Study Guide: A Nanobody Against a Bacterial Carbonic Anhydrase

The target is a carbonic anhydrase from bacteria, one of the enzymes that interconvert carbon dioxide and bicarbonate. The sequence shown may be one domain of it.

Target sequence: MRKTLLALSAAALLFISAGHAEEVHSANPAVSHWDYETHGPSCWGDFAQECQKGHLQSPINIVSKKSKRLKGSLRLKMNEDRHTTADVVDNGHAIQVNVKDGGKLVLDGREYTLVQFHFHGHSEHTIDGKQYALEGHLVHKSADGHLAVVGVMFNEGENNPVLDNVLGGIGRTIRIDPQDLLPHDKKHYYHYVGSLTTPPCTEGVQWYILKAPMSASKAQITDMRAYYDHNFRPVQPSTSIKLESK

The binder is a nanobody, a single antibody domain that reaches its target mainly through three loops, CDR1, CDR2 and CDR3. Residues are numbered sequentially along each chain shown, not by an antibody scheme.

Starting binder sequence: QVQLQESGGGLVQAGDSLRLSCAASGRTDSIDYVGWFRQAPGKEREFVAGITWVGGYTHYADFVKGRFTISRDNVKNTVYLQMNSLKPEDTAVYYCAAMSKGRGPTLPESYDYWGQGTQVTVSS

Predicted structure:
């Protein structure tokens, strides 16, 4: 994939002397790729209308006091003792792990299969205004194509062996147990219906943000960001979002 | 404020090995990632391999297929590319590059600093 920003990056730099160039929305029809810089989130509406016009956009700032008691039934059902093979790829926006035989998420009797997970640094969601060091997204898909995403926050702390496995496997196939990305407490989470956090920003995504964070060392956080630094979308207006918790 | 100097290129026969070195100096504490690129005559620069500066995690282009190994020496601020089982199609100028802000390691435009290149020629 080739970025077509070369000539226009120089033109954008000419506006830096005005002190406001970083988030200038550029309407350049020659650009075929969105990113997090020159063609970042403020311009994503040029790539997909839902990014600008959607009312249920992710990520959000989760205001814990405004969450309502979850009335439905959600079970995170992970396959016990499963190892799976997975391809670790650079997808052009994040380090992504494509799993071959992933675990299950059961929502009101419907099964979703884990298809991939990927990382953002810093976190995309915030909780009571706190931004975390990394956010992992475990993307699950139902047989009829609906999406459910389990979000896991990472704080700086102890070394995380799963991140070593992912970082060491970029461009290769690895063996991994996706349950190792999850904290012990999978029973407490925030839930809402939102969107993909990248273009096309498609709405209808079932979000489950686990309340308990995982840890990663400072070095691991630095190394994840060495691939993609600041690949997070700013929090979106949440006035239409119905936030639940358990 | 980062200077990169490649060395170790040369003329070899197919099947031989070479080790390239990239010595970094200056503001090396600002480096997050080092990549090797190559450019054959009439072609664009292409990513070969990369390594994270802090943790030493590696990434390889698909065409490498296990033949090349990237590594680093944090004491010498030097990154190495060990190239084994060389083929005539590996003939190119090899460039070392450094990225101070992660913008995707496989694109040349993501890198802030570049070495002058070292020629590798593999004869059949």
């Amino acid at each position: 994939m080739r970025k077509t920003l070369l000539a226009l990056s120089a033109a954008a730099l000419l506006f830096i002397s005005a002190g406001h160039a970083e988030e200038v929305h550029s309407a350049n029809p020659a650009v075929s790729h969105w990113d997090y810089e020159t063609h970042g989130p403020s311009c994503w509406g040029d790539f997909a209308q839902e990014c600008q016009k959607g009312h249920l956009q992710s990520p959000i700032n989760i205001v814990s006091k405004k969450s309502k008691r979850l009335k439905g039934s959600l079970r995170l059902k992970m396959n016990e003792d499963r190892h799976t093979t997975a391809d670790v790829v650079d997808n052009g926006h994040a380090i992504q792990v494509n799993v071959k035989d992933g675990g299950k998420l059961v929502l009101d009797g419907r099964e979703y299969t884990l298809v991939q997970f990927h990382f953002h640094g810093h976190s995309e969601h915030t909780i009571d205004g706190k931004q975390y060091a990394l956010e992992g997204h475990l993307v699950h898909k139902s047989a009829d194509g609906h999406l459910a995403v389990v979000g896991v926050m990472f704080n700086e702390g102890e070394n995380n062996p799963v991140l070593d496995n992912v970082l060491g496997g970029i461009g290769r196939t690895i063996r991994i147990d996706p349950q190792d990305l999850l904290p012990h407490d999978k029973k407490h989470y925030y839930h809402y219906v939102g969107s993909l956090t990248t273009p096309p920003c498609t709405e209808g995504v079932q979000w489950y943000i686990l309340k308990a964070p995982m840890s990663a060392s400072k070095a691991q956080i630095t190394d994840m960001r060495a691939y993609y630094d600041h690949n997070f979308r700013p929090v979106q207006p949440s006035t239409s979002i119905k936030l639940e918790s358990k | 404020q980062v200077q990169l100097q490649e060395s170790g290129g040369g003329l070899v026969q197919a099947g031989d090995s070479l080790r390239l070195s990239c010595a970094a100096s200056g503001r090396t504490d600002s480096i997050d990632y080092v990549g090797w690129f190559r450019q054959a005559p009439g072609k664009e620069r292409e990513f070969v391999a990369g390594i994270t500066w802090v943790g030493g995690y590696t990434h390889y282009a698909d065409f490498v297929k296990g033949r090349f190994t990237i590594s680093r020496d944090n004491v010498k601020n030097t990154v190495y590319l060990q190239m084994n089982s060389l083929k005539p199609e590996d003939t190119a100028v090899y460039y070392c590059a450094a990225m101070s802000k992660g913008r995707g390691p496989t694109l040349p435009e993501s890198y802030d600093y570049w070495g002058q290149g070292t020629q590798v020629t593999v004869s059949s």

No laboratory measurement supports any structure or binding outcome given here; all of them are computed.

In the starting model, the nanobody sits over a helical stretch of the target that includes Ala219, Thr222, Asp223, Ala226 and Tyr227. CDR1 and CDR2 cover this stretch, and CDR2 also reaches the target's Asp164, Leu167, Gly168 and Ile170. CDR3 runs along the target's Tyr227 and Asp229 and out to Glu37. The site thus mixes nonpolar surface, an exposed aromatic ring and several acidic residues. Each trial below changes the working design, meaning the best design so far, and a change is kept only if the prediction improves.

Problem: The binder's Tyr33, in CDR1, lies against the target's Ala226 and Tyr227. May I ask you to tell me whether the tyrosine 33 to phenylalanine variant is predicted to bind the target less or more avidly than the working design?

Solution: More avidly, by a plain margin in the prediction, so the replacement is kept. Phe33 still lies against the target's Tyr227, though its contact with Ala226 is no longer seen, and the binder's His59 now touches Tyr227 as well. Tyr33 made no hydrogen bond to the target, so a likely reason is that a less polar ring suits this spot better.

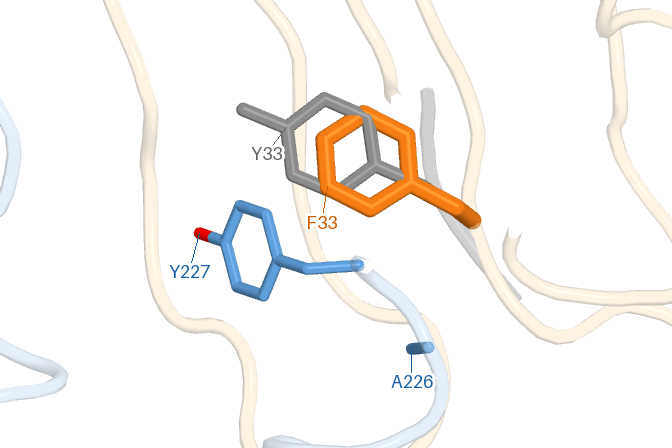
Tyrosine 33 to phenylalanine beside the target's Ala226 and Tyr227, with the old side chain gray, the new one orange and the target's residues blue. In every panel, a dashed line is a polar contact in that particular model; the text counts only contacts that most of the models share.

Problem: Tyr57, in CDR2, hydrogen-bonds to the target's Asp164 and rests on its Leu167, Gly168 and Asp223. What verdict would you give tyrosine 57 to tryptophan for predicted binding to the target?

Solution: Unfavourable; predicted binding goes down by a large margin, and the working design stays as it was. The model does not settle on a reliable placement for this variant, so its new contacts cannot be read. One possible reason is that the larger tryptophan does not fit while its neighbours stay unchanged.

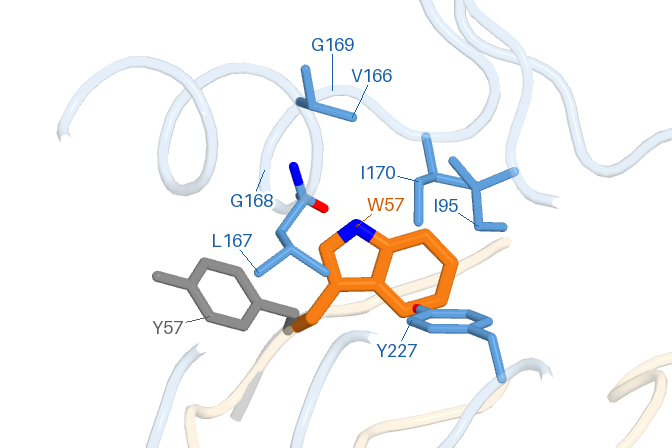
Tyrosine 57 to tryptophan, laid onto the earlier design's pose, near the target's Leu167, Gly168, Ile170 and Tyr227.

Problem: Three CDR2 residues change together: glycine 55 to serine, tyrosine 57 to tryptophan and histidine 59 to tyrosine. Gly55 bonds to the target's Asp223 through its backbone, and His59 touches Ile170 and Tyr227. Would this trio be a predicted step backward for the binder?

Solution: No, a large step forward in the prediction, and all three replacements are kept. Ser55 keeps a hydrogen bond to the target's Asp223. Trp57 gives up the bond to Asp164 but still touches it, along with Leu167, Gly168 and Asp223, and gains a hydrogen bond to Asp223. Tyr59 keeps Ile170 and Tyr227 and adds Asp90 and Gly171. The broader aromatic surface probably helps. Tryptophan 57 fares badly alone, so its value seems to depend on its partners, but the trial cannot say which one matters.

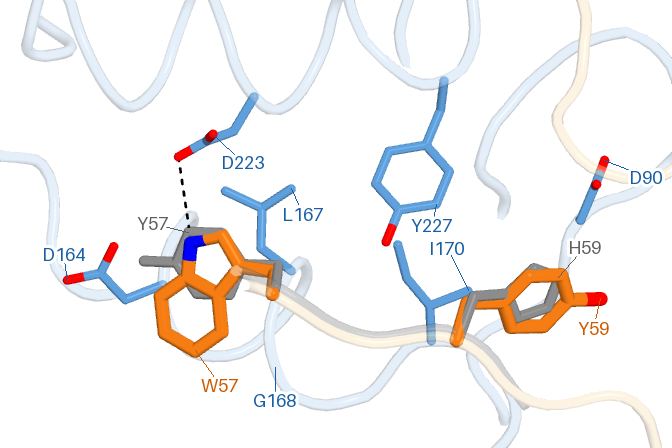
Tyrosine 57 to tryptophan and histidine 59 to tyrosine, near the target's Asp90, Asp164, Leu167, Ile170, Asp223 and Tyr227.

Problem: Gly102, in CDR3, bonds backbone to backbone with the target's Arg225 and Asp229. Could glycine 102 to tyrosine boost the predicted avidity of the binder for the target?

Solution: No, it likely reduces binding, and by a large margin in the prediction. The replacement is dropped. No dependable placement emerges for the variant, so the fate of the backbone bonds is unknown. A reasonable inference is that there is little room for a bulky side chain where the two backbones run so close.

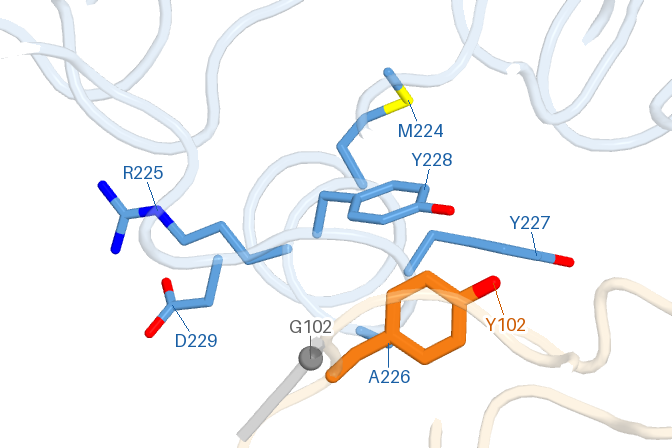
Glycine 102 to tyrosine, laid onto the earlier design's pose, near the target's Arg225, Ala226, Tyr227 and Asp229.

Problem: Asp32, in CDR1, rests against the target's Ala226. May I ask you to tell me whether the aspartate 32 to lysine variant is predicted to bind less or more avidly than the working design?

Solution: More avidly, by a plain margin in the prediction, and Lys32 joins the working design. The listed contact does not explain the gain, since both side chains touch the target's Ala226 and nothing else. Charge may matter: the replacement swaps a negative side chain for a positive one on a site that holds the acidic Asp223 and Asp229.

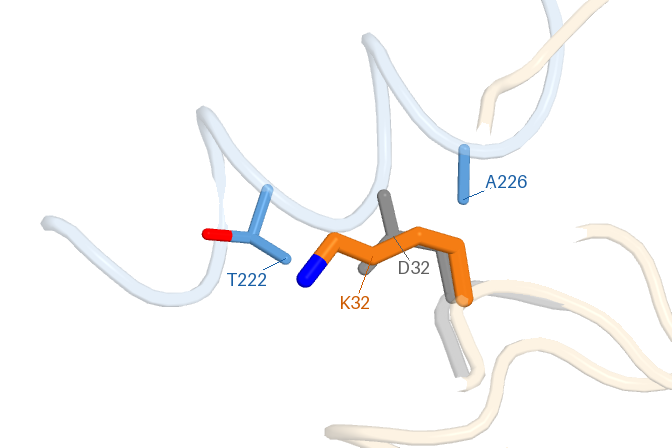
Aspartate 32 to lysine, near the target's Thr222 and Ala226.

Problem: Arg103, in CDR3, forms a salt bridge with the target's Glu37 and a backbone-to-backbone hydrogen bond with Tyr227. What verdict would you give arginine 103 to leucine for predicted binding?

Solution: Unfavourable; predicted binding goes down plainly, and Arg103 stays. Leu103 still touches the target's Glu37, but the salt bridge and the backbone bond are both gone. The binder's Lys101 also loses its contacts with Asp229 and His230. The likely reason is that an uncharged side chain cannot answer the negative charge of Glu37.

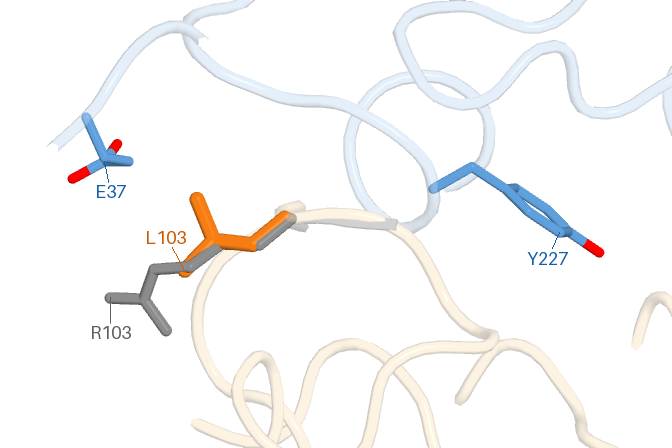
Arginine 103 to leucine, near the target's Glu37 and Tyr227.

Problem: Three replacements arrive together: threonine 52 to arginine in CDR2, with lysine 101 to arginine and glycine 104 to alanine in CDR3. Thr52 hydrogen-bonds to the target's Asp223 and touches Tyr227, Lys101 touches Asp229 and His230, and Gly104 bonds backbone to backbone with Tyr227. Would the set be a predicted step backward?

Solution: Yes, predicted binding worsens by a large margin, and none of the three is kept. The model gives no trustworthy placement for the variant, so there are no new contacts to compare. Because the replacements come as a set, the loss cannot be pinned on any one of them.

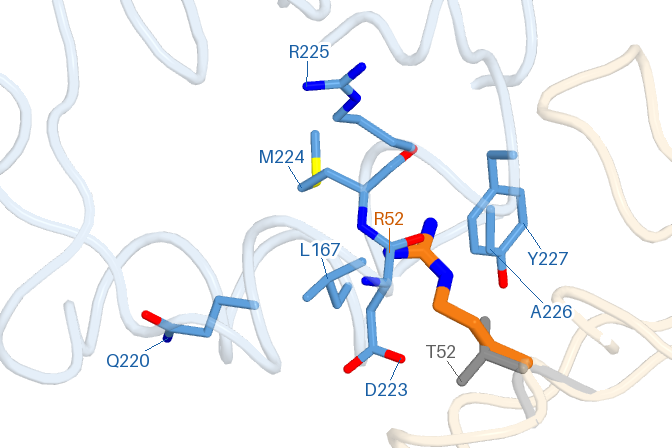
Threonine 52 to arginine, laid onto the earlier design's pose, near the target's Leu167, Asp223, Ala226 and Tyr227.

Problem: Arg103 still holds its salt bridge to the target's Glu37 and its backbone bond to Tyr227. Could arginine 103 to threonine, a small polar replacement, boost the predicted avidity of the binder?

Solution: No, it likely reduces binding, by a plain margin in the prediction, and the working design is unchanged. Thr103 touches the target's Glu37 but makes neither the salt bridge nor the backbone bond, and Lys101 loses its contact with Asp229. Leucine and threonine differ in polarity yet both fall short, which suggests that the missing positive charge is what counts.

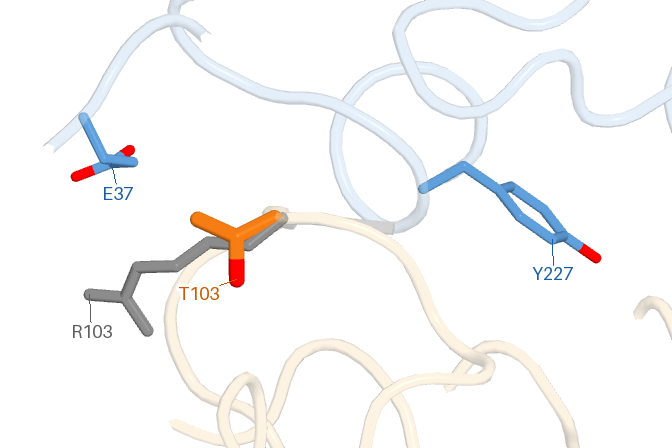
Arginine 103 to threonine, near the target's Glu37 and Tyr227.

Problem: In the working design, Gly102 of CDR3 bonds backbone to backbone with the target's Asp229. May I ask you to tell me whether the glycine 102 to proline variant is predicted to bind less or more avidly?

Solution: Less avidly, by a large margin in the prediction, so Gly102 stays. The variant has no placement the model can stand behind, and its contacts are therefore unknown. Proline is smaller than tyrosine but still bulkier than glycine, so crowding remains a plausible reason.

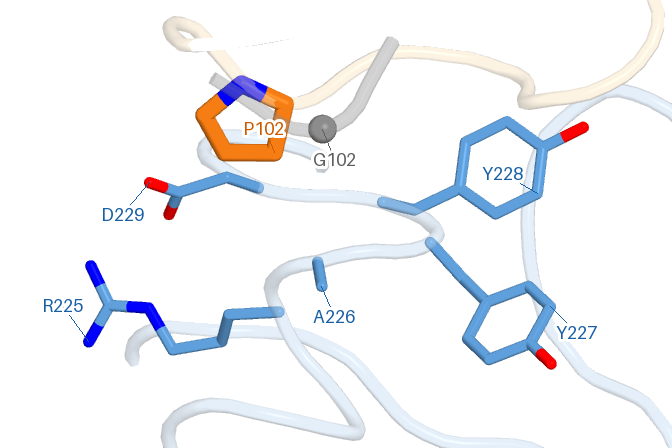
Glycine 102 to proline, laid onto the earlier design's pose, near the target's Arg225, Tyr227, Tyr228 and Asp229.

Problem: Pro105, in CDR3, lies against the target's Tyr227 and Tyr228. What verdict would you give proline 105 to glycine for predicted binding?

Solution: Unfavourable; predicted binding goes down by a large margin, and the replacement is dropped. Gly105 loses both tyrosines and instead bonds through its backbone to the target's Asp90. The whole binder shifts on the surface, and Lys101 loses Asp229 and His230. Glycine probably offers too little nonpolar surface to hold against the target's two rings.

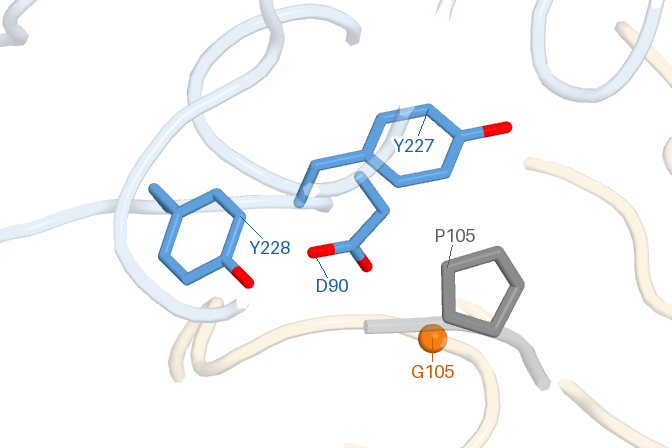
Proline 105 to glycine, near the target's Asp90, Tyr227 and Tyr228.

Problem: Ser55, in CDR2, hydrogen-bonds to the target's Asp223 through both its backbone and its side chain. Would serine 55 to aspartate be a predicted step backward?

Solution: Yes, predicted binding worsens by a large margin, and Ser55 stays. The model finds no firm placement for the variant, so the fate of the two bonds is unknown. The likely reason is charge: the replacement sets a negative side chain beside the target's own negative Asp223.

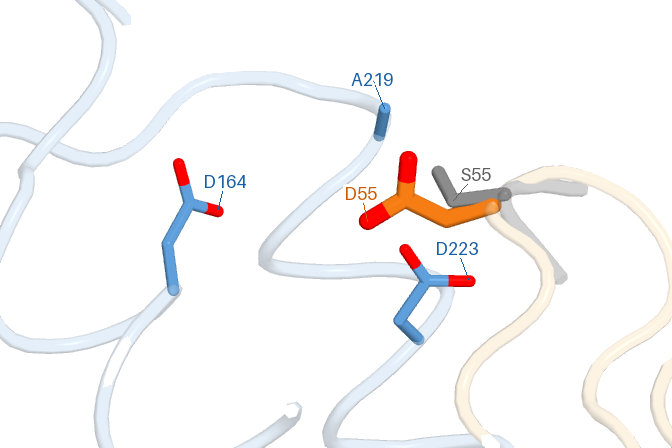
Serine 55 to aspartate, laid onto the earlier design's pose, near the target's Asp164, Ala219 and Asp223.

Problem: Gly102 keeps its backbone-to-backbone bond with the target's Asp229. Could glycine 102 to serine, a small polar replacement, boost the predicted avidity of the binder?

Solution: No, it likely reduces binding, and by a large margin in the prediction. The replacement is not carried forward. On paper Ser102 gains much: its side chain bonds to the backbone of the target's Arg225 and Ala226, it touches Ala226, Tyr227 and Tyr228, and the bond to Asp229 survives. Lys32 also forms a salt bridge with Asp229, and Pro105 touches Asp90. Against this, Lys101 loses Asp229 and His230, and Arg103 loses its backbone bond to Tyr227. Even a small side chain at 102 seems to disturb its neighbours, though the contacts alone do not account for so large a drop.

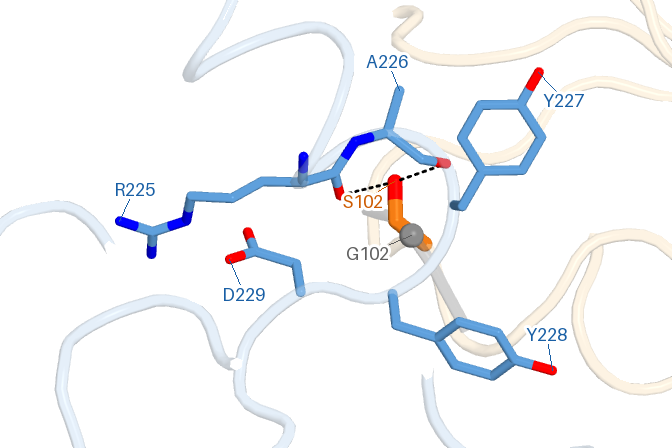
Glycine 102 to serine, near the target's Arg225, Ala226, Tyr227, Tyr228 and Asp229.

Problem: Three replacements come together: threonine 52 to aspartate and tyrosine 59 to valine in CDR2, and arginine 103 to tyrosine in CDR3. Thr52 bonds to the target's Asp223, Tyr59 covers Asp90, Ile170, Gly171 and Tyr227, and Arg103 pairs with Glu37. May I ask you to tell me whether this variant is predicted to bind less or more avidly?

Solution: Less avidly, by a large margin in the prediction, and the working design stands. The variant's placement is too uncertain to read contacts from. The set removes a positive charge facing Glu37, adds a negative one near Asp223 and trims an aromatic ring, but the trial cannot share out the blame.

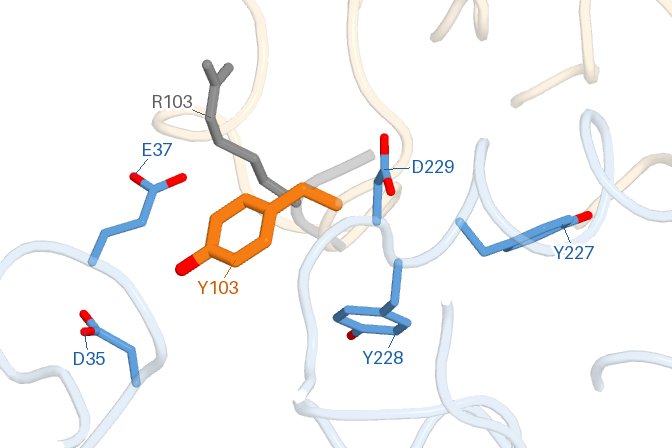
Arginine 103 to tyrosine, laid onto the earlier design's pose, near the target's Glu37, Tyr227, Tyr228 and Asp229.

Problem: Gly104, in CDR3, bonds backbone to backbone with the target's Tyr227. What verdict would you give glycine 104 to lysine for predicted binding?

Solution: Unfavourable; predicted binding goes down by a large margin, and Gly104 stays. Lys104 touches the target's Gly92 and Tyr228 but loses the backbone bond to Tyr227. Nearby, Tyr59 loses Gly171, and Lys101 loses Asp229 and His230. The long side chain is probably too large for this close stretch.

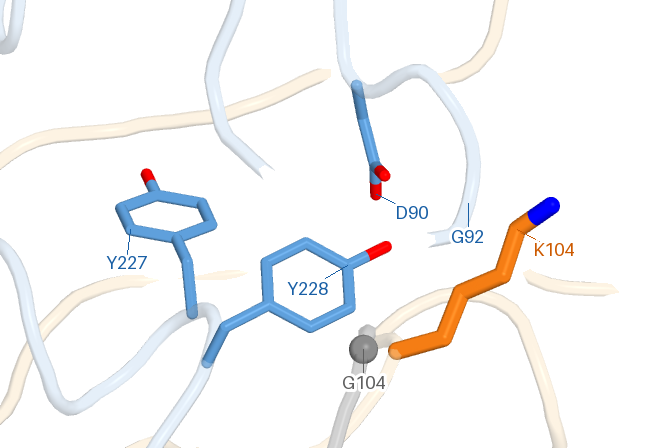
Glycine 104 to lysine, near the target's Asp90, Gly92, Tyr227 and Tyr228.

Problem: Tryptophan 57 to valine and threonine 58 to leucine in CDR2 are joined by glutamate 109 to glutamine in CDR3. Trp57 touches the target's Asp164, Leu167, Gly168 and Asp223 and bonds to Asp223. Thr58 only grazes Ile170 and Tyr227, and Glu109 only grazes Arg2. Would the set be a predicted step backward?

Solution: Yes, predicted binding worsens by a large margin, and all three are dropped. Val57 keeps Leu167 and Asp223 and reaches Tyr227, but loses Asp164, Gly168 and the hydrogen bond. Leu58 grazes the same two residues as before, while Gln109 has no lasting contact. The biggest visible change is the lost aromatic surface at 57, yet no single replacement is isolated here.

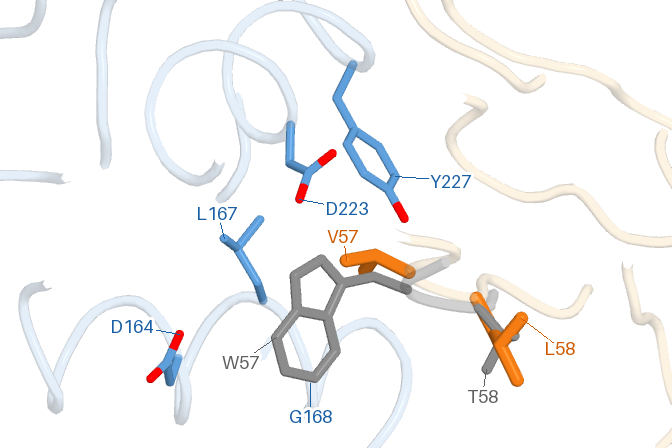
Tryptophan 57 to valine and threonine 58 to leucine, near the target's Asp164, Leu167, Gly168, Asp223 and Tyr227.

Problem: Pro105 of CDR3 rests on the target's Tyr227 and Tyr228. Could proline 105 to phenylalanine, a larger nonpolar replacement, boost the predicted avidity of the binder?

Solution: No, it likely reduces binding, by a large margin in the prediction, and Pro105 stays. Phe105 keeps Tyr227 and gains Ile170 but leaves Tyr228. Tyr59 picks up hydrogen bonds to Tyr227 and to the backbone of Leu167 while losing Gly171, and Lys101 loses Asp229. These mixed changes do not explain so large a loss; the ring may simply be too big for the space proline fills.

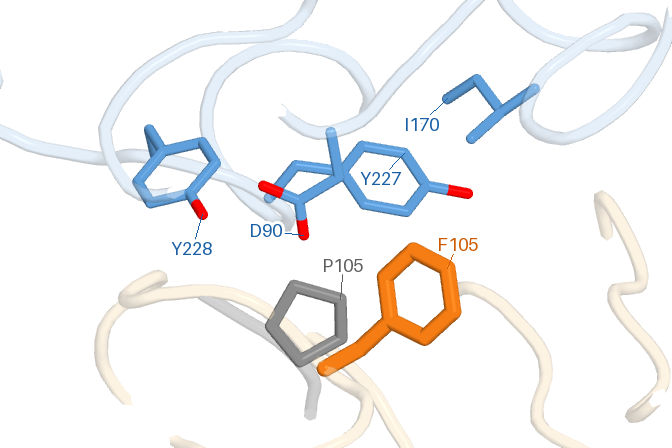
Proline 105 to phenylalanine, near the target's Asp90, Ile170, Tyr227 and Tyr228.

Problem: Tyr59, in CDR2, spreads over the target's Asp90, Ile170, Gly171 and Tyr227. May I ask you to tell me whether the tyrosine 59 to aspartate variant is predicted to bind less or more avidly?

Solution: Less avidly, by a large margin in the prediction, so Tyr59 stays. Asp59 leaves all four residues and instead touches and hydrogen-bonds to the target's Thr222, as the whole binder shifts. A small, charged side chain likely cannot replace an aromatic ring on this largely nonpolar patch.

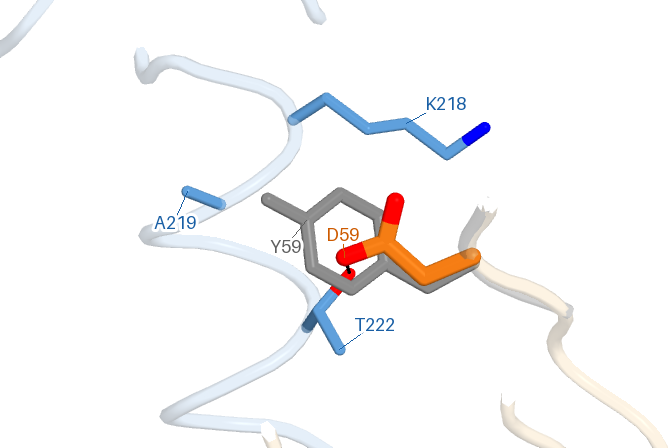
Tyrosine 59 to aspartate, with the old binder laid onto the new pose, near the target's Lys218, Ala219 and Thr222.

The working design now stands as the best of the series, with a large predicted gain over the start. It carries Lys32, Phe33, Ser55, Trp57 and Tyr59.

Final binder sequence: QVQLQESGGGLVQAGDSLRLSCAASGRTDSIKFVGWFRQAPGKEREFVAGITWVSGWTYYADFVKGRFTISRDNVKNTVYLQMNSLKPEDTAVYYCAAMSKGRGPTLPESYDYWGQGTQVTVSS

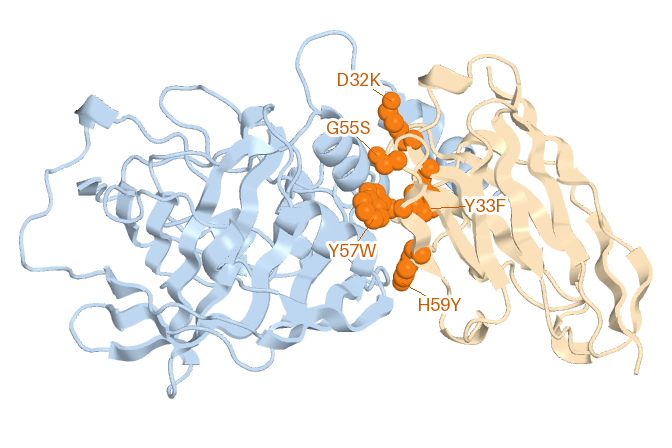
The whole final complex, with the target pale blue, the binder pale orange and the side chains that differ from the start shown as orange spheres.

What does this target want from a binder? The predictions favor a broad aromatic surface from CDR2, with tryptophan at 57 over the target's Leu167 and Gly168 and tyrosine at 59 over Ile170 and Tyr227. Tryptophan 57 did well only alongside serine 55 and tyrosine 59, so these three are best treated as a group. Position 55 favors a small residue that can bond to the target's Asp223, and a negative charge there is best avoided. Thr52 also bonds to Asp223, but it was changed only in company, so its own weight is unknown.

In CDR1, the predictions favor phenylalanine at 33 and a positive charge at 32. In CDR3, they favor arginine at 103, facing the target's Glu37, where leucine and threonine both fell short. Position 102 is best left as glycine, since tyrosine, proline and serine all did badly, and glycine 104 should not give way to lysine. Proline 105 suits the target's Tyr227 and Tyr228 better than either glycine or phenylalanine. Above all, a new contact is not a gain in itself: several variants made fresh bonds and were still predicted to bind far worse.